# Fitting a nanobody to a pyrroline-5-carboxylate reductase domain

How does a binder grip a surface where aromatic rings and small hydrophobic side chains lie among exposed backbone groups and a few charges? It has to cover the greasy parts without leaving the polar ones unpartnered. That was the problem posed by this Actinomycetes protein, which contains a pyrroline-5-carboxylate reductase catalytic N-terminal domain.

Target sequence: MTTISIIGSGKMGAAIAEVAVRAGAEVQIVKRSAASASAARPGFTYGALGDRLTGDLVVLAVPYSAYPGILERYRDQLGEKVVIDISNPIDFSTYDELLSPADSSTAAELAQQLPEGAAVVKAFNVNLGDTLVSGTNGTTPTTVLVAGDYADAKQQVAALVEAAGMRAIDVGPLTRARELEAMGFLQIIMAALGKTRYETGFALLP

Starting nanobody: EVQLVESGGGVVQPGGSLRLSCVASRITFKLYLVAWYRQTPGNQRDWLATILHDGETEYADSVKGRFTVSRDNAKNTVYLQMNSLRPEDTALYYCRDLANGYWGQGTLVTVSS

Folding the sequences together gives this model.
């Protein structure tokens, strides 16, 4: 039984929650404020920031700028978890730069701040939320690219993705997160500038 | 050459509201990715909010909850609704087309009793 905690409930957090339910996982949603019972969905457990993380997989579905506060709260719980970084560290004031240094990545910086035993996986950052919810990108299955330094951790994420009816590709060590963040950035700015539609994005074709 | 044109600035008392508008100088120029900034004398322009062509928004912490950016794509217009204004919101307000880097000339907002 796969268990997953999703910190944050924005558009991408909701999309990944749908992926996880589709995969048959037990899902904990952790919101900044107490969850409304009227907004509860079957298959989800809701909590507030500060509650114990129940998932073996932990998704950071918050803006990159929120990572320090999340780590201050949760670092001590993450030591045996697979921590999934979905961020694209975009400068929202310009939409012309990434905030992370060109020779690093959000995922690499996160890995340096976590306790020994935590396994960071970069995933989902190049996927549009609508293609995660539908499971298709155009006429092909949605592909989730997965990077990280620990084979077991990547395999757990890939298994979740495949159980949800999508394709996962292990693209190598965590240093590949730099390329994934650049790819995610390019895709996002094309959509933001109206160059692409909601149903289009990068697809890996046979 | 395209310029952006802001309007709606003026004098308002603390606690008051104003709505700023941003349009392009040429009717054929489509606004896609627009951000609002403000500037006080002697300081750099501060980013306030960005709105995407599909209506998604991001805000600086300093204005979140008080300012709302919106758009009417039929009118090719972007708005900044400013509520609960404070004296420190006094500034020259600019919109910017982030896709092409075009700026407006700014509209002055003064918040004073």
């Amino acid at each position: 039984m796969t268990t997953i905690s999703i910190i944050g409930s924005g558009k991408m957090g909701a999309a990944i929650a749908e992926v996880a339910v589709r995969a048959g996982a037990e899902v904990q949603i952790v919101k900044r404020s107490a969850a409304s019972a009227s907004a509860a969905r079957p298959g989800f457990t809701y909590g507030a920031l500060g509650d114990r993380l129940t998932g073996d997989l932990v998704v950071l579905a918050v803006p990159y700028s929120a990572y320090p506060g999340i780590l201050e709260r949760y670092r001590d719980q993450l030591g045996e978890k697979v921590v999934i970084d979905i961020s694209n560290p975009i400068d929202f004031s310009t939409y012309d730069e990434l905030l992370s240094p060109a020779d690093s990545s959000t995922a690499a910086e996160l890995a340096q701040q976590l306790p020994e035993g935590a396994a960071v996986v970069k995933a989902f950052n190049v996927n549009l939320g609508d293609t995660l919810v539908s499971g298709t990108n155009g006429t092909t299955p949605t592909t989730v690219l997965v990077a990280g330094d620990y084979a077991d951790a990547k395999q757990q994420v890939a298994a979740l993705v495949e159980a949800a009816g999508m394709r996962a590709i292990d693209v190598g060590p965590l240093t590949r997160a730099r390329e994934l963040e650049a790819m995610g950035f390019l895709q996002i700015i094309m959509a933001a500038l109206g160059k692409t539609r909601y149903e289009t994005g990068f697809a890996l074709l046979p | 050459e395209v310029q952006l044109v802001e309007s709606g600035g003026g004098v308002v008392q603390p606690g008051g509201s104003l709505r700023l508008s941003c349009v392009a100088s040429r009717i054929t120029f489509k606004l896609y990715l627009v951000a609002w900034y403000r500037q006080t004398p002697g300081n750099q322009r501060d980013w306030l909010a960005t709105i995407l062509h599909d209506g998604e928004t991001e805000y600086a912490d300093s204005v979140k909850g008080r300012f709302t950016v919106s758009r009417d794509n039929a009118k090719n217009t972007v708005y900044l609704q400013m509520n609960s204004l404070r004296p420190e919101d006094t500034a020259l307000y600019y919109c910017r087309d982030l896709a092409n880097g075009y700026w407006g000339q700014g509209t002055l907002v003064t918040v004073s009793s």

Every structure and effect on binding here came from a prediction model, and none was measured. Residues are numbered sequentially along each chain, without an antibody numbering scheme.

The starting binder met a target loop, Phe92 to Tyr95, and a helix end around Ala192 and Leu193, with a salt bridge to the target's Lys11. Each trial changed the working design, the best one up to that point.

## Trial 1: histidine 53 to asparagine, glutamate 56 to aspartate

With these two CDR2 changes, the model predicted tighter binding. His53 had made no steady contact, whereas Asn53 grazed the target's Ala191, Ala192, Gly194 and Tyr198. The shorter Asp56 only brushed Lys11, where Glu56 had formed a salt bridge. Neither change could be credited alone, and both were kept.

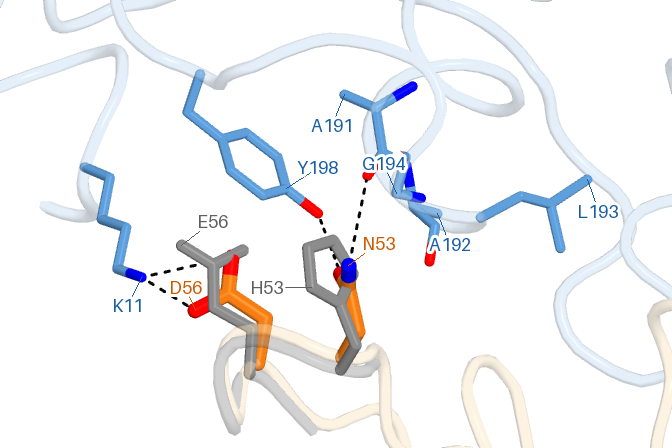
Histidine 53 to asparagine and glutamate 56 to aspartate near the target's Lys11, Ala192 and Tyr198, with old side chains gray, new ones orange and target residues blue. Throughout, dashed lines are the polar contacts of just the one model drawn; only those that persist from model to model count as bonds in the text.

## Trial 2: tyrosine 32 to glutamine

According to the prediction, this CDR1 change left the binder about as good at holding the target. Gln32 kept the tyrosine's contact with the target's Leu193 but lost Gly194, and the binder's Leu33 lost touch with Leu193. The ring seemed dispensable, but with no gain, Tyr32 stayed.

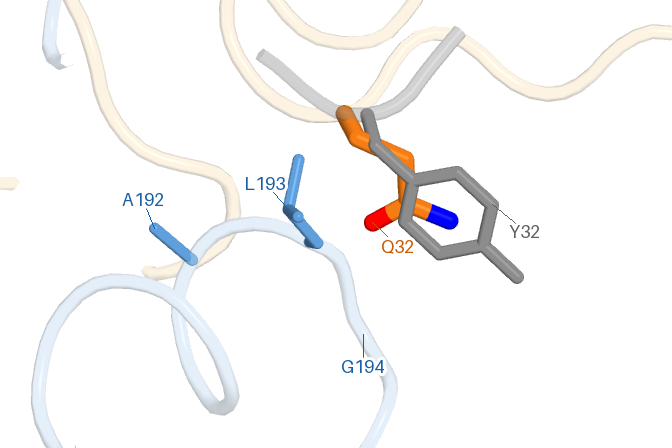
Tyrosine 32 to glutamine beside the target's Leu193 and Gly194.

## Trial 3: leucine 33 to tryptophan

Upon this CDR1 change, the modelled complex formed far less readily. Leu33 had rested against the target's Tyr95 and Leu193, while the tryptophan variant could not be placed reliably. The large indole probably did not fit between them.

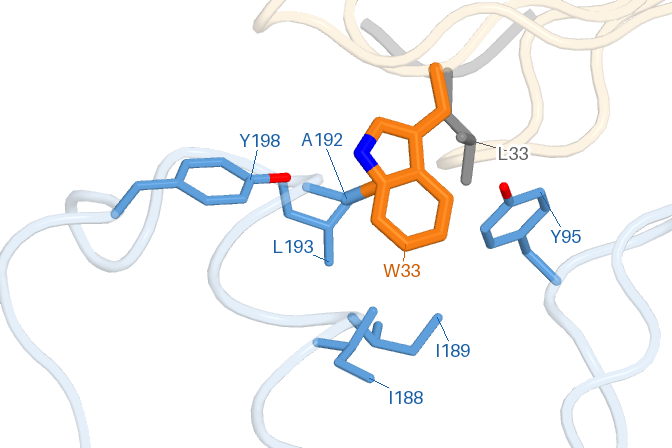
Leucine 33 to tryptophan near the target's Tyr95, Ala192 and Leu193.

## Trial 4: leucine 33 to isoleucine

The isoleucine variant was predicted to bind about as strongly as the working design. Ile33 touched the target's Ala192 as well as Tyr95 and Leu193. Elsewhere, the binder's Asn53 gained contact with Tyr198, and its Asp54 a salt bridge with Lys11. The extra contacts brought no clear benefit, and Leu33 remained.

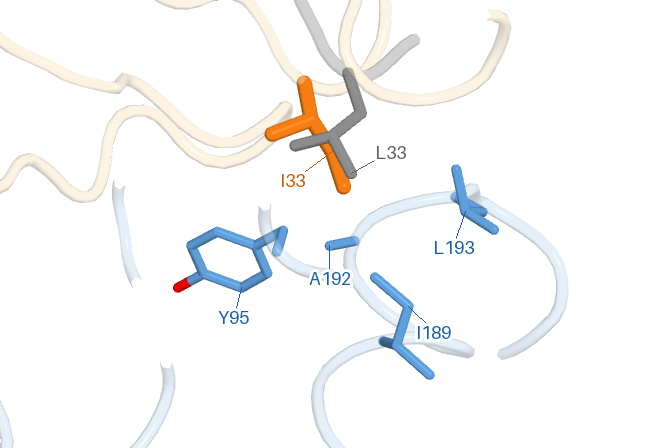
Leucine 33 to isoleucine beside the target's Tyr95, Ala192 and Leu193.

## Trial 5: aspartate 54 to asparagine

For this binder, the CDR2 change helped predicted binding, and it was kept. Both side chains lay against the target's Tyr198, so the contacts did not explain the gain. A neutral amide may cost less to shield from water than a carboxylate.

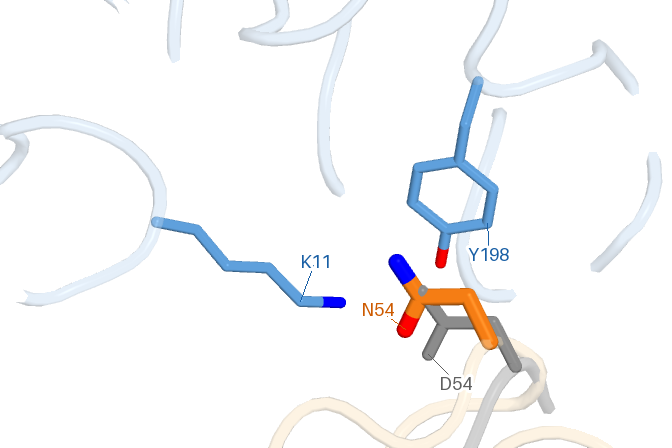
Aspartate 54 to asparagine near the target's Tyr198 and Lys11.

## Trial 6: leucine 52 to valine, asparagine 53 to valine

Introducing both valines into CDR2 gave looser predicted binding. Val52 retained the target's Tyr95 and Ala192 and added Tyr198. Asn53 had by now been hydrogen-bonding to Tyr198 and the Ala191 backbone, but Val53 merely grazed Ala192. Losing those bonds plausibly hurt, though either valine could have contributed.

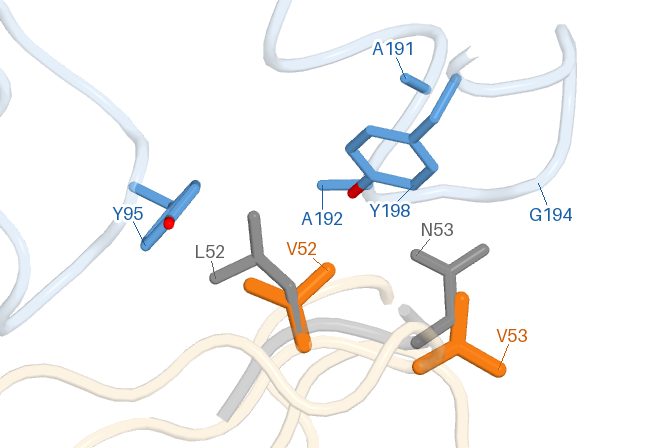
Leucine 52 and asparagine 53 to valine near the target's Tyr95, Ala191, Ala192 and Tyr198.

## Trial 7: leucine 33 to lysine, asparagine 54 to leucine

The prediction was that this pair made the binder far worse at holding the target. Leu33 had touched the target's Tyr95, and Asn54 its Tyr198, but the variant had no trustworthy placement. A charge in the hydrophobic surroundings of position 33 was a likely cause, although it was not tested separately.

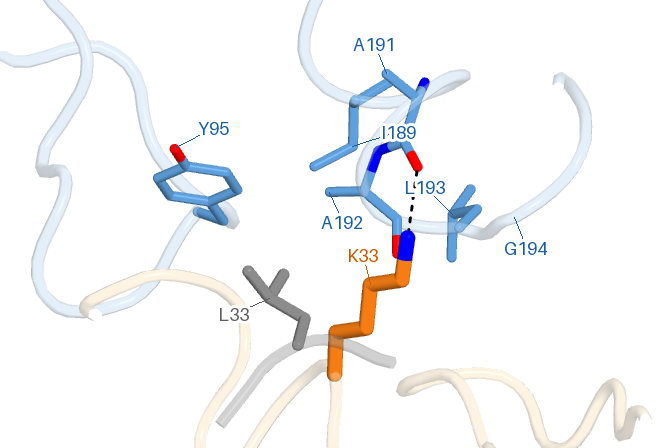
Leucine 33 to lysine near the target's Tyr95, Ala192 and Leu193.

## Trial 8: leucine 52 to isoleucine

After this change, the computed complex formed less readily. Like valine before it, Ile52 kept the target's Tyr95 and Ala192 and added Tyr198, so no lost contact explained the decline. Branching next to the backbone, which both residues share, may suit this CDR2 position poorly.

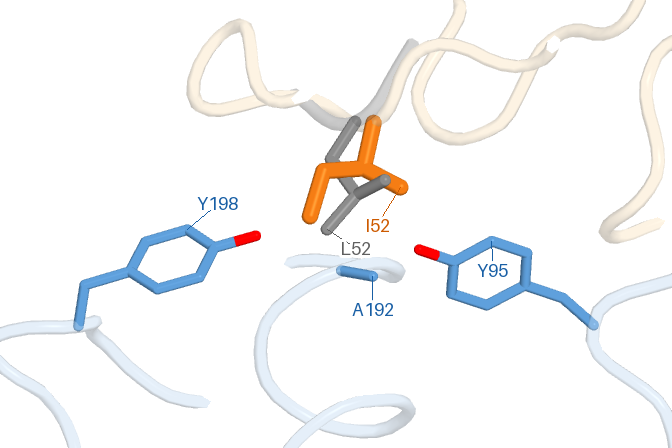
Leucine 52 to isoleucine beside the target's Tyr95, Ala192 and Tyr198.

## Trial 9: tyrosine 32 to lysine, leucine 52 to proline

This variant appeared in the model to bind far less strongly than the working design. Lys32 only skimmed the target's Ala192 and Leu193, and Pro52 held Ala192 but lost Tyr95. The binder's Asn53 lost its hydrogen bonds to Ala191 and Tyr198, while new backbone bonds joined Asn53 to Ala192 and Asn54 to Ala191. Proline may have reshaped CDR2, but lysine's share was unknown.

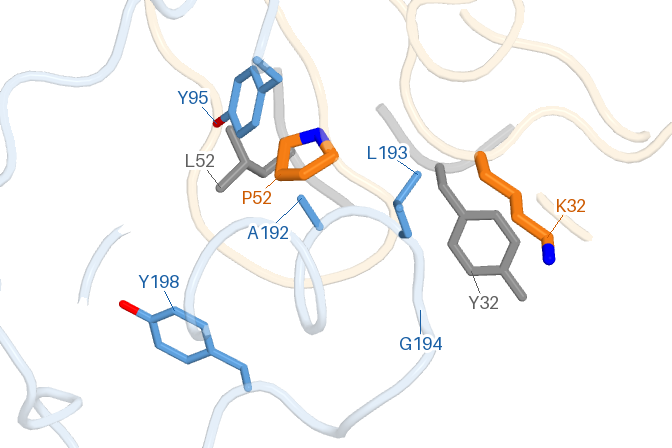
Leucine 52 to proline and tyrosine 32 to lysine near the target's Tyr95, Ala192 and Leu193.

## Trial 10: threonine 50 to tryptophan, aspartate 56 to glutamate

Together, these CDR2 changes greatly hindered predicted binding, leaving no dependable binding arrangement. Thr50 had hydrogen-bonded to the target's Phe92 backbone and touched Tyr95, and Asp56 had settled into a salt bridge with Lys11. Since glutamate had made that bridge in the starting design, the bulky tryptophan was the likelier cause.

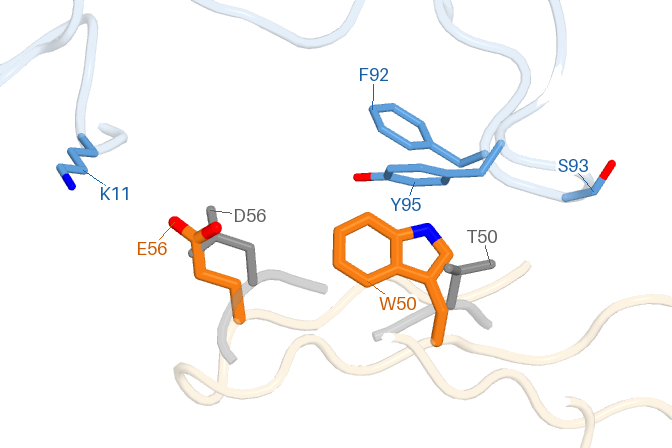
Threonine 50 to tryptophan and aspartate 56 to glutamate near the target's Lys11, Phe92 and Tyr95.

## Trial 11: leucine 33 to isoleucine, threonine 57 to serine

Introducing this pair gave tighter predicted binding, and both changes were carried forward. Ile33 reached the target's Tyr95, Ala192 and Leu193, where leucine had been touching only Tyr95. Position 57, in CDR2, made no steady contact before or after. Isoleucine alone had been neutral before Asn54 arrived, so the gain could reflect serine, the new background or the combination.

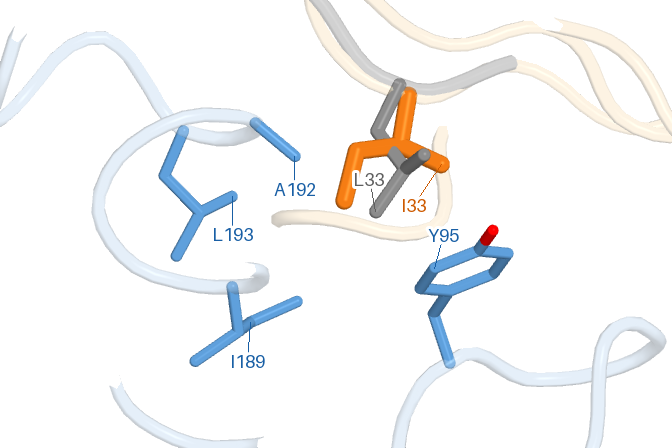
Leucine 33 to isoleucine among the target's Tyr95, Ile189, Ala192 and Leu193.

## Trial 12: glycine 101 to lysine

According to the prediction, this CDR3 change made the binder better at holding the target. Glycine had made no steady contact, while the long, positive lysine formed a salt bridge with the target's Asp96. Lys101 joined the working design.

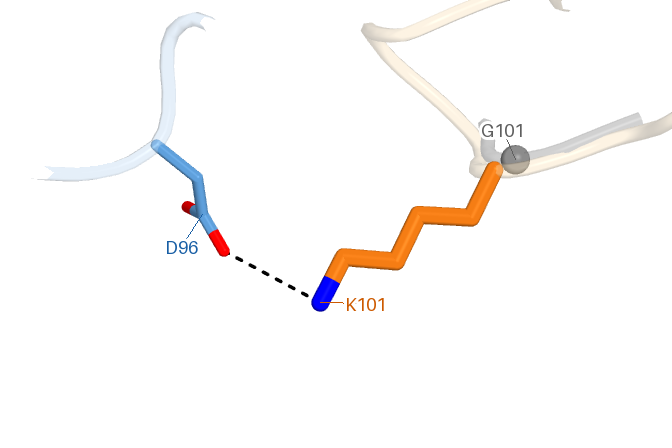
Glycine 101 to lysine beside the target's Asp96.

## Trial 13: asparagine 53 to isoleucine, leucine 98 to aspartate

With these changes, the modelled complex formed far less readily, and its geometry was uncertain. Asn53 had hydrogen-bonded to the target's Tyr198 and the backbone of Ala191 and Ala192, which an isoleucine side chain cannot do. Leu98, in CDR3, had covered Thr94 and Tyr95, and aspartate brought a negative charge to this nonpolar contact. Either could have been costly.

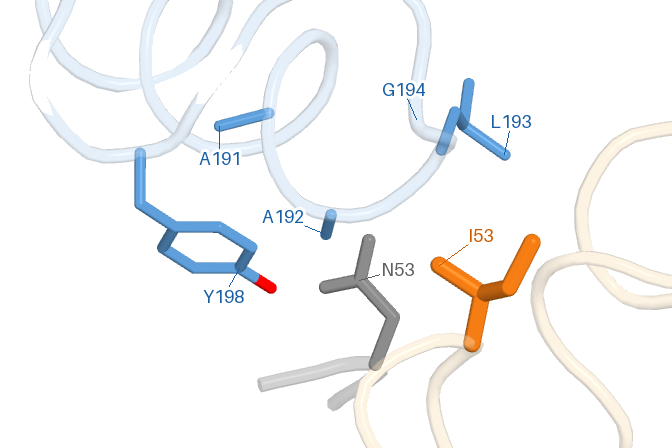
Asparagine 53 to isoleucine near the target's Ala191, Ala192 and Tyr198.

## Trial 14: lysine 101 to asparagine

The asparagine variant was expected to bind less strongly than the working design. Shorter and uncharged, Asn101 lost the salt bridge to the target's Asp96 and found no steady replacement. This supported the charge pair as the source of lysine's benefit.

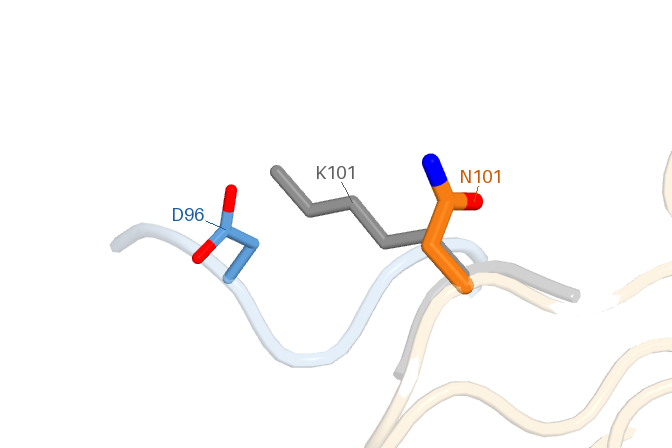
Lysine 101 to asparagine near the target's Asp96.

## Trial 15: leucine 98 to histidine

For this binder, the change sharply hindered predicted binding. His98 touched the target's Leu193 instead of Thr94 and Tyr95, and the binder's Lys101 lost its bridge to Asp96. Leucine probably both covered the target loop and helped position CDR3.

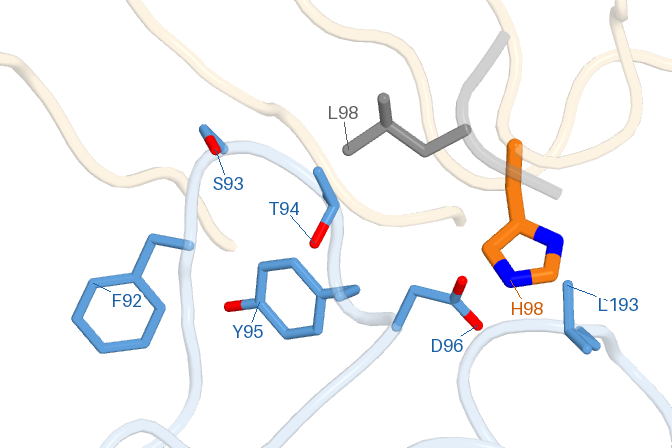
Leucine 98 to histidine near the target's Thr94, Tyr95, Asp96 and Leu193.

## Trial 16: asparagine 53 to glycine, glutamate 58 to histidine

Making both CDR2 changes gave much looser predicted binding. Gly53 offered a backbone hydrogen bond to the target's Tyr198 but lost asparagine's bonds to Ala191 and Ala192. His58 kept glutamate's contact with Phe92 and added a hydrogen bond to Tyr95. The missing amide was a plausible cause, though histidine was never tried alone.

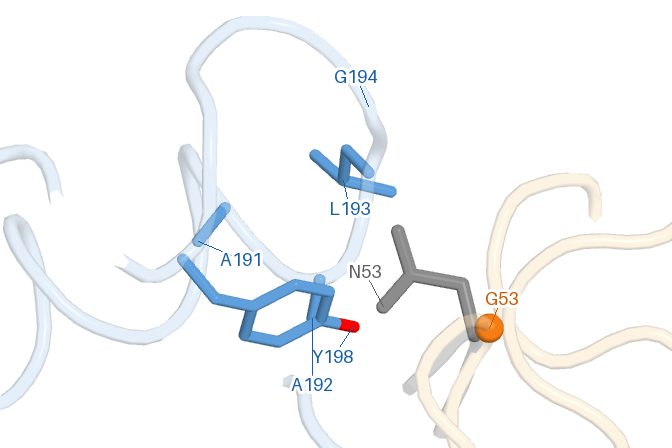
Asparagine 53 to glycine near the target's Ala191, Ala192 and Tyr198.

## The final design

The best design came from trial 12, carrying Ile33, Asn53, Asn54, Asp56, Ser57 and Lys101. It was predicted to bind far better than the starting nanobody, with a confidently modelled interface.

Final sequence: EVQLVESGGGVVQPGGSLRLSCVASRITFKLYIVAWYRQTPGNQRDWLATILNNGDSEYADSVKGRFTVSRDNAKNTVYLQMNSLRPEDTALYYCRDLANKYWGQGTLVTVSS

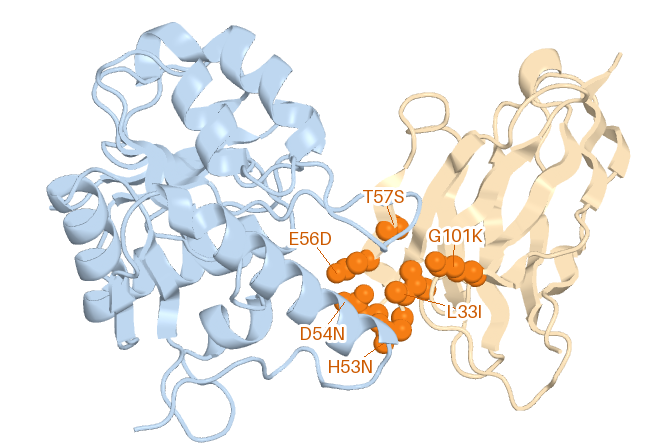
The final complex, with the target pale blue, the binder pale orange and side chains that differ from the start as orange spheres.

## What this target wants

The predictions favored medium-sized hydrophobic side chains around the target's Tyr95: isoleucine or leucine at binder position 33, and leucine at 52 and 98. Tyr32 covered the target's Leu193, though glutamine did about as well. Along the target's Phe92 and Ser93, the binder's Thr50 and framework Tyr37 bonded to the backbone, while Trp47 and Glu58 added surface contact. Tyr37 and Trp47 were never varied.

Near the helix end, the predictions favored neutral amides: Asn53 for hydrogen bonds to the target's Ala191, Ala192 and Tyr198, and Asn54 against Tyr198. They also favored complementary charges, with the binder's Lys101 facing Asp96 and its Asp56 facing Lys11.

The clearest changes to avoid were tryptophan at 33, isoleucine at 52, histidine at 98 and asparagine at 101. Variants that replaced Asn53, put tryptophan at 50 or proline at 52, or charged positions 33 or 98 also fared poorly in the model, though each carried a second change.